Researcher: The target is a NusB/RsmB/TIM44 domain-containing protein from Candidatus Pelagibacterales: MIPKKTNSNKSPRVRVIQKLYSNLINPDDKIIYTKSQFKKFIKDVTEGTIERKDLIEETIIKHLKNDIDLDKTDKILKIIIFAAIFELLFKHNNPKKVIISEYLKTSEFFLEKTKIGYLNAILDKIGNILRKDQ

The starting nanobody, numbered sequentially along the chain, is: QVQLVESGGGLVRPGGSLRLSCAASGSTFDIALMGWYRQAPGKQRELVARIFDDGFTIYADSVKGRFTISRDNAKNAVYLQMNSLKPEDTAVYYCNANTWRDINLEYWGQGTQVTVSS

Here is the predicted structure of the unmutated complex.
Amino acid sequence: MIPKKTNSNKSPRVRVIQKLYSNLINPDDKIIYTKSQFKKFIKDVTEGTIERKDLIEETIIKHLKNDIDLDKTDKILKIIIFAAIFELLFKHNNPKKVIISEYLKTSEFFLEKTKIGYLNAILDKIGNILRKDQ
Amino acid sequence: QVQLVESGGGLVRPGGSLRLSCAASGSTFDIALMGWYRQAPGKQRELVARIFDDGFTIYADSVKGRFTISRDNAKNAVYLQMNSLKPEDTAVYYCNANTWRDINLEYWGQGTQVTVSS
């Protein structure tokens, strides 16, 4: 029996996090996007997060100063927070709860379970601030 | 169901090398992650390395630069090349796999002993 191809496109935010991490480690390398039904989404969020990095950092300092120290935060955890904040700020077609749920689910591919509760608290707090009436 | 079978463990002197292999069989079509954990006597199991279906890798800090994980999707196999081995690398090494459909559904091998000793 020929198995069906794995449909990793059910988790396009996994690819966003992978590309953001690769860019952090090798910033001079071009980011390559494979053909998929989610290519535009992956590119938009990846490049948008990179392009808006300073705004996202400013947002974190303003609202989460006492909740996170960016200099001491694990790189992948920081990347997940940055991508989630980008979507909260700029992807208004997706509800707050959907964005948060998707990044929590995505984080399970990368983070130890002990860090996911902390991530949930951060995303809930910033989501309520950035998306007041959702 | 997925079954994982490890091989390649053994006794090696400090500074030496070993290559671990893990083959997956059964319903392997949806495997997102394969990887290696290790457990030394009296310690908790810890991550060593993980690799996604597209080749993206994650390493524990203690093994970066010394260990290399690789994956052969056609064979549903994962490999751990362990170089510059130290006595603190002594442990039972377990192959692990997770699926796209349910990341909390974990599959584990039986483990293979690695002993680094003079």

Modeller: All structures and outcomes here are computed predictions, and none is a measurement.

Researcher: Is the binder improved by Asp53→Tyr in CDR2?

Modeller: It appears not; predicted binding worsens sharply. Asp53 forms a salt bridge with the target's Arg15, which neutral tyrosine cannot reproduce, and the variant has no reliable pose.

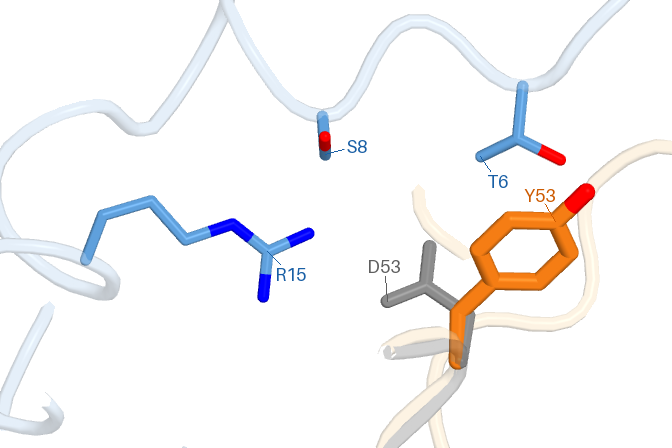
Asp53→Tyr overlaid on the parent pose near target Arg15, with the old side chain gray, the new one orange and target residues blue. Only one of the repeated predictions is pictured each time, with dashes for its possible hydrogen bonds; the text goes by what most predictions agree on, which may be fewer bonds.

Researcher: With Phe29→Ser in CDR1 and Ile103→Leu in CDR3, does the binder hold on as well as before?

Modeller: No, it is predicted to hold less well. Phe29 only grazes the target's Pro3 and Thr6, while Ile103 rests against its Glu108 and Phe109. The new pose is uncertain, and either edit could be responsible.

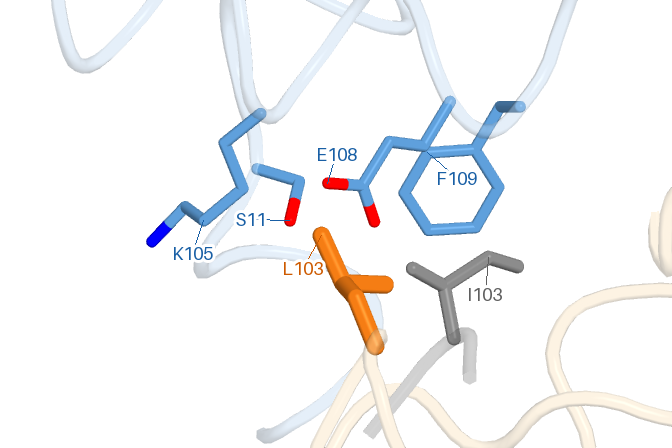
Ile103→Leu beside target Glu108 and Phe109.

Researcher: Do Asp53→Asn and Phe56→Tyr, both in CDR2, strengthen binding?

Modeller: No, predicted binding gets much weaker, with no dependable pose. Asparagine keeps aspartate's size but drops the charge facing the target's Arg15. Tyrosine adds a hydroxyl to a ring that lies against target Gln18 and Tyr21. I suspect the lost charge, but cannot separate the edits.

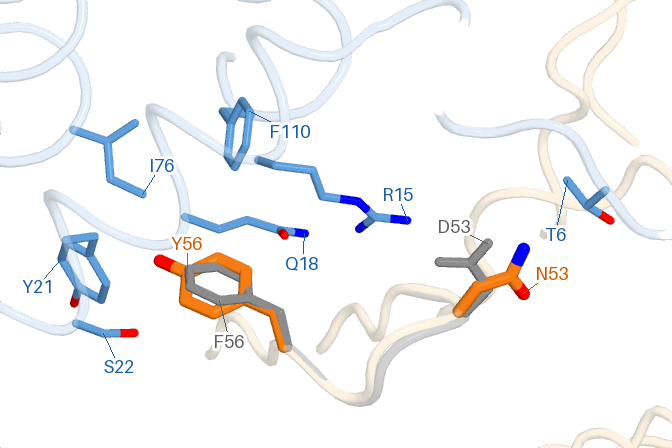
Asp53→Asn and Phe56→Tyr overlaid on the parent pose near target Arg15, Gln18 and Tyr21.

Researcher: True or false: Asp53→His makes a weaker binder.

Modeller: True, far weaker in the prediction, and it cannot be placed with confidence. Like tyrosine and asparagine, histidine offers no negative charge, which suggests that the salt bridge to target Arg15 anchors the binder.

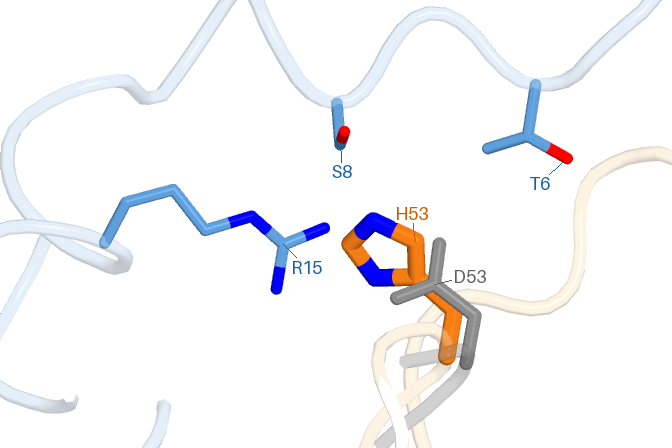
Asp53→His overlaid on the parent pose near target Arg15.

Researcher: Relative to the parent sequence, is a design with Ile103→Leu and Asn104→Thr tighter or looser?

Modeller: Much looser, as modelled, with no settled pose. These CDR3 edits reshape the side chain on target Glu108 and Phe109, and a neighbour that brushes target Glu108 and Lys113. Both designs containing Leu103 fare badly, though neither isolates it.

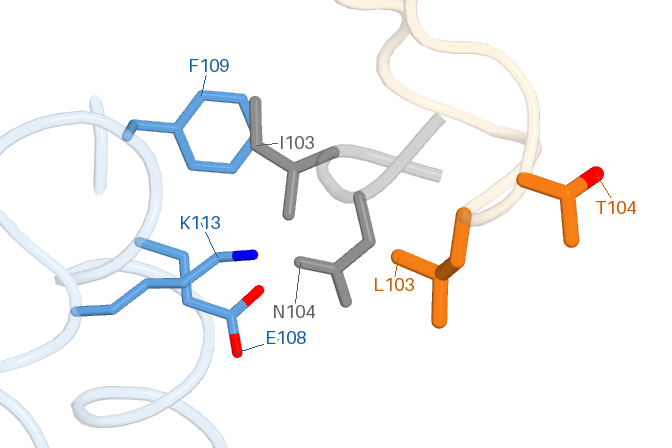
Ile103→Leu and Asn104→Thr overlaid on the parent pose near target Glu108, Phe109 and Lys113.

Researcher: Is the binder improved by Phe29→Tyr with Leu33→Gly in CDR1?

Modeller: It appears not; computed binding falls steeply and the pose is unresolved. Phe29 is peripheral, whereas Leu33 leans on the target's Phe109. Glycine removes that side chain and may loosen the backbone, although the tyrosine could also contribute.

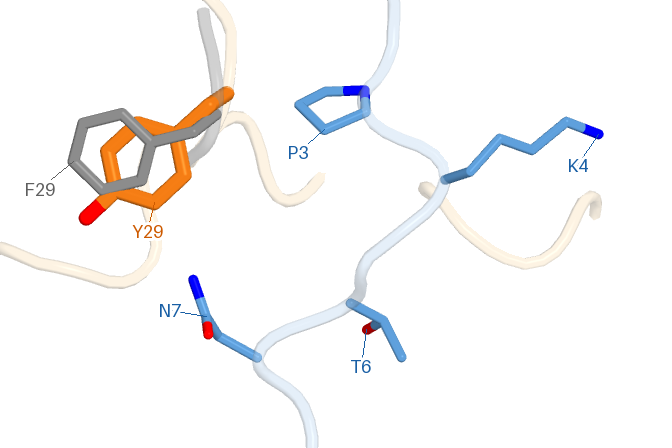
Phe29→Tyr near target Pro3 and Thr6.

Researcher: Does the Ile58→Leu variant, in CDR2, hold on as well as before?

Modeller: Yes, and it is predicted to hold better. Isoleucine sits against the target's Phe110, while leucine meets its Tyr21 and Ile76. Branching farther from the backbone probably suits that hydrophobic patch. Leu58 joins the parent sequence.

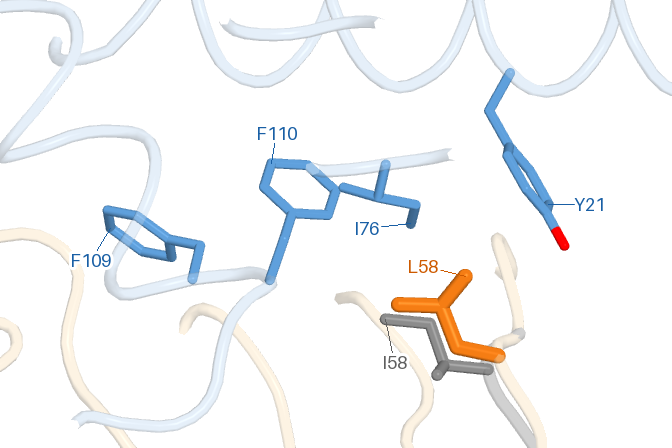
Ile58→Leu among target Tyr21, Ile76 and Phe110.

Researcher: Does Trp100→Asp in CDR3 strengthen binding?

Modeller: No, predicted binding gets weaker. Tryptophan spreads across the target's Asn7, Ser8, Ser11, Val14, Arg15 and Phe109. Aspartate reaches only target Thr6, so in this setting it seems to give up a broad surface without finding a charged partner.

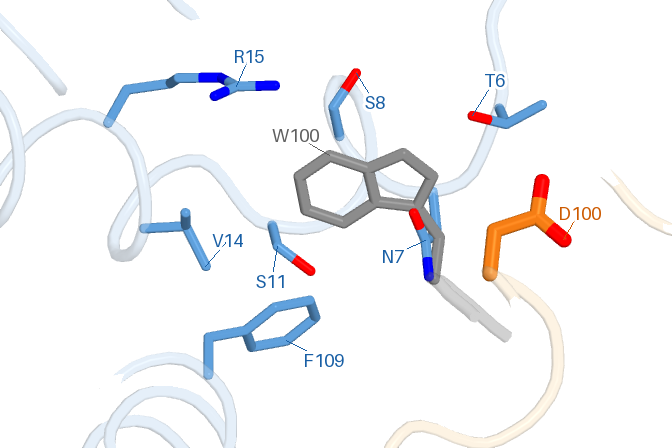
Trp100→Asp near target Thr6, Ser11, Val14, Arg15 and Phe109.

Researcher: True or false: Asn98→Gln in CDR3 makes a weaker binder.

Modeller: False, it is predicted to be stronger. Neither amide touches the target consistently, so the contacts don't explain the gain. Gln98 is carried forward.

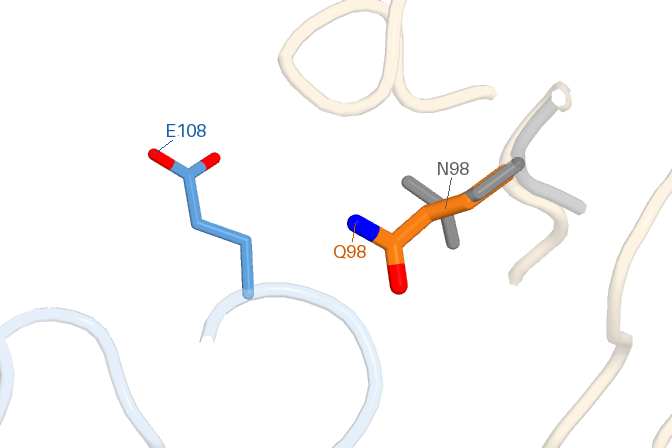
Asn98→Gln near target Glu108.

Researcher: Is a design with Phe52→Trp and Phe56→Leu in CDR2 tighter or looser?

Modeller: Far looser, by prediction, and no convincing pose emerges. Phe52 nestles against the target's Val14, Phe109 and Phe110, where tryptophan may be too bulky. Leucine removes the ring against target Gln18 and Tyr21. Either could do the damage.

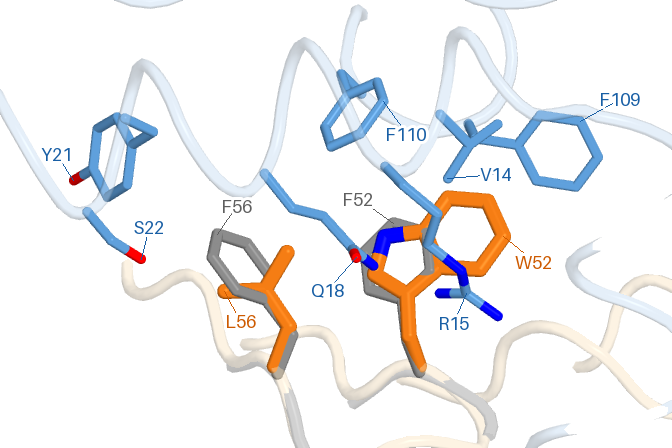
Phe52→Trp and Phe56→Leu overlaid on the parent pose near target Val14, Tyr21, Phe109 and Phe110.

Researcher: Is the binder improved by Ile31→Glu in CDR1?

Modeller: It appears not; modelled binding worsens greatly, leaving the pose in doubt. Ile31 has no lasting target contact to lose. Perhaps it supports the loop's shape in a way a charged residue cannot.

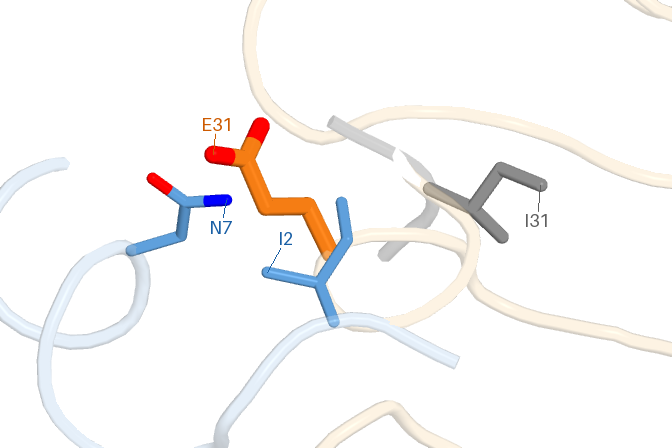
Ile31→Glu overlaid on the parent pose near target Ile2 and Asn7.

Researcher: With Phe52→His and Asp54→Trp in CDR2, does the binder hold on as well?

Modeller: No, its predicted hold is far poorer, with no trustworthy pose. Histidine makes the ring at the hydrophobic patch more polar, and tryptophan removes Asp54's salt bridge to target Arg15. Both are plausible causes.

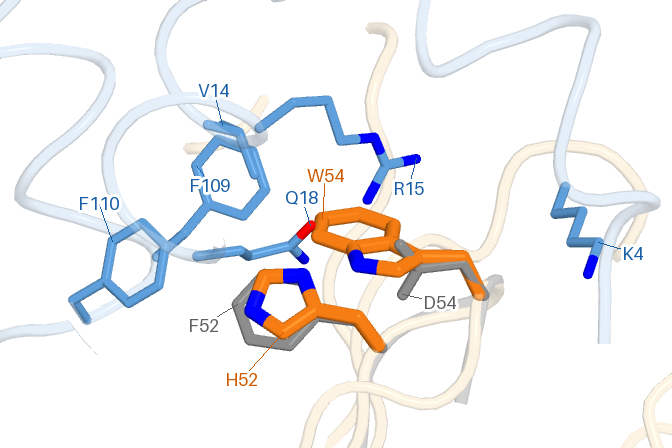
Phe52→His and Asp54→Trp overlaid on the parent pose near target Val14, Arg15 and Phe109.

Researcher: Does Leu33→Ala strengthen binding?

Modeller: No, predicted binding stays about the same. Alanine loses leucine's contact with target Phe109, but the binder's Gln98 now lies against that ring, perhaps compensating. The parent sequence keeps Leu33.

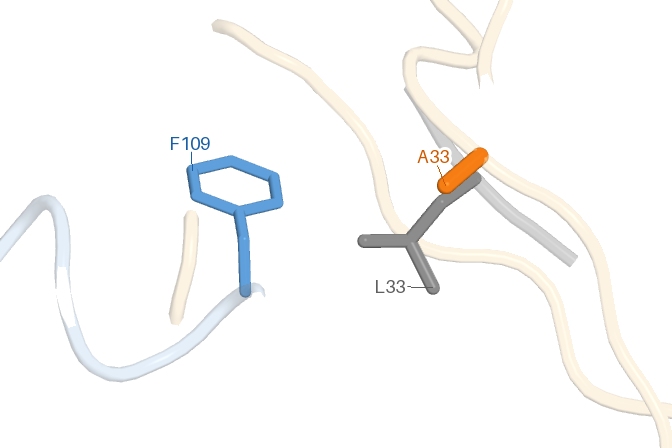
Leu33→Ala beside target Phe109.

Researcher: True or false: Ile31→Asp with Asp54→Leu makes a weaker binder.

Modeller: True, it is expected to be much weaker, and its placement is uncertain. Position 31 again turns acidic, and position 54 again loses its pairing with target Arg15. Glutamate at 31 is harmful alone, so the lost salt bridge need not be the cause.

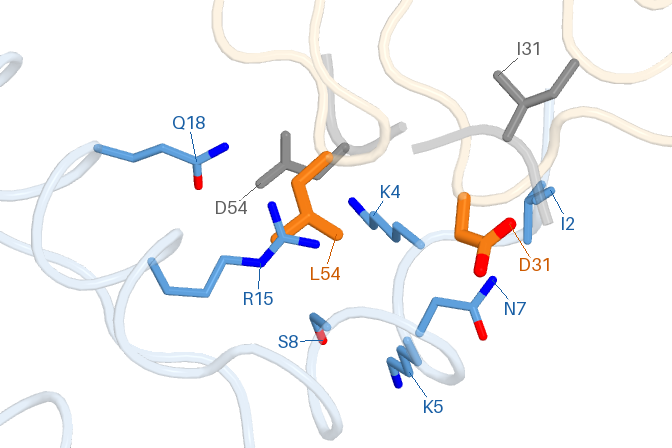
Ile31→Asp and Asp54→Leu overlaid on the parent pose near target Asn7 and Arg15.

Researcher: Is a design combining Leu33→Ala and Trp100→Asp tighter or looser?

Modeller: Tighter, in the prediction, and the pose shifts. Replacing tryptophan's broad packing, Asp100 forms a salt bridge with target Lys105 and hydrogen bonds to the side chain and backbone of target Ser11. Asp100, Ala33 and Gln98 all touch target Phe109. The binder's Ile103 leaves target Glu108 and Phe109, while its Arg101 backbone hydrogen bonds to target Lys105 and its Asn104 to target Glu108.

Researcher: How does that fit with the separate edits?

Modeller: Aspartate's earlier loss came with Leu33 and Asn98 present. The smaller Ala33 may let CDR3 settle differently, though Gln98 could matter too. Both edits enter the parent sequence.

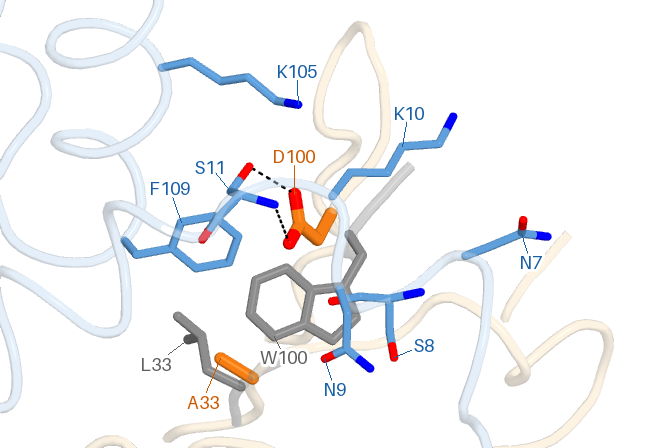
Leu33→Ala and Trp100→Asp near target Ser11, Lys105 and Phe109.

Researcher: Is the binder improved by Asp100→Gln?

Modeller: It appears not; predicted binding worsens. Glutamine still touches target Ser11 and Phe109, but loses aspartate's hydrogen bonds and salt bridge. New hydrogen bonds from the binder's Asp102 and Asn104 to target Lys105 apparently don't compensate, suggesting this pose prefers a short acid.

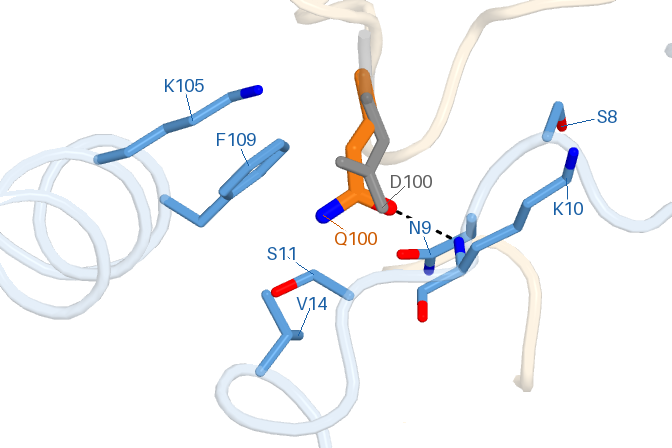
Asp100→Gln near target Ser11, Lys105 and Phe109.

Researcher: Does the Thr99→Met variant, in CDR3, hold on as well?

Modeller: No, it is modelled as holding much less well. Threonine only skims target Phe109, and methionine makes no stable contact. The pose moves, and Asp100 loses its bonds to the target's Ser11 side chain and Lys105, along with its Phe109 contact. It reaches the target's Asn9 backbone instead, while binder Ile103 meets target Lys105 and Phe109. Thr99 probably helps position its neighbour.

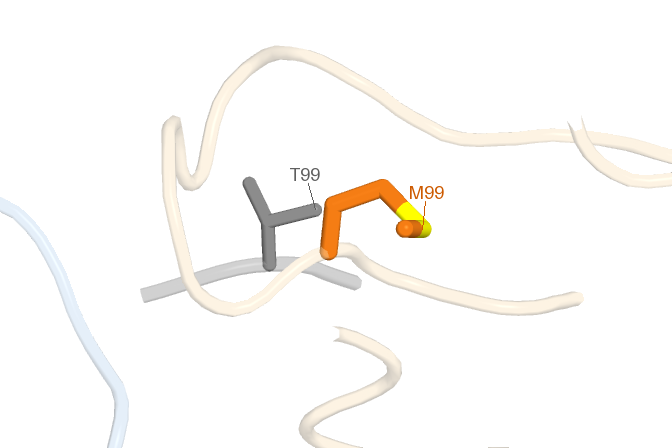
Thr99→Met, with no target residue close enough to draw.

Researcher: Does Asp102→Ser in CDR3 strengthen binding?

Modeller: No, computed binding hardly changes. Aspartate just brushes target Lys10 and Lys105, and serine is similarly marginal beside target Asn9 and Lys105. This charge seems to contribute little, and the parent sequence keeps Asp102.

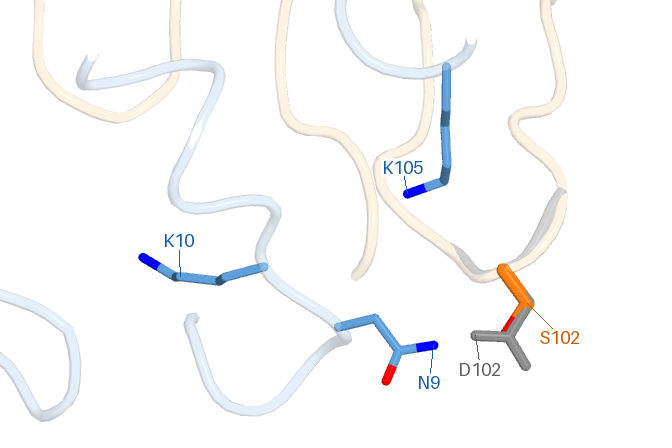
Asp102→Ser near target Asn9, Lys10 and Lys105.

Researcher: Which design comes out best?

Modeller: The one carrying Leu33→Ala, Ile58→Leu, Asn98→Gln and Trp100→Asp. It is predicted to bind far better than the start, with moderate confidence in its interface: QVQLVESGGGLVRPGGSLRLSCAASGSTFDIAAMGWYRQAPGKQRELVARIFDDGFTLYADSVKGRFTISRDNAKNAVYLQMNSLKPEDTAVYYCNAQTDRDINLEYWGQGTQVTVSS

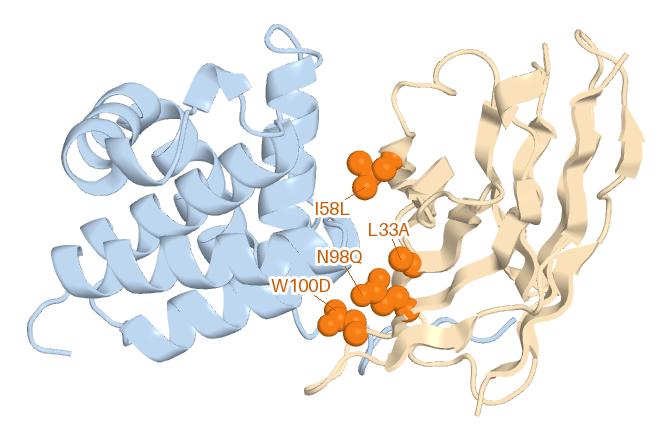
The final complex, target pale blue and binder pale orange, with side chains that differ from the start as orange spheres.

Researcher: What does this target want from a binder?

Modeller: The predictions favor hydrophobic packing flanked by well-placed acids. In CDR2, Phe52 covers target Val14, Phe109 and Phe110, Phe56 lies on target Gln18 and Tyr21, and Leu58 reaches target Tyr21, Ile76 and Phe110. Asp53 and Asp54 pair with target Arg15, with the clearest evidence for Asp53.

In CDR3, they favor Asp100 facing target Ser11 and Lys105, in combination with small Ala33 and Gln98 against target Phe109. Polar contacts complete the interface, including binder Asn104 with target Glu108 and binder Glu106 with target Lys113.

They disfavor removing the charge at binder position 53 or, in the final pose, 100, putting an acid at 31, and putting methionine at 99. Replacing Phe52, Asp54 or Phe56 also looks risky, although those changes appear only in paired edits.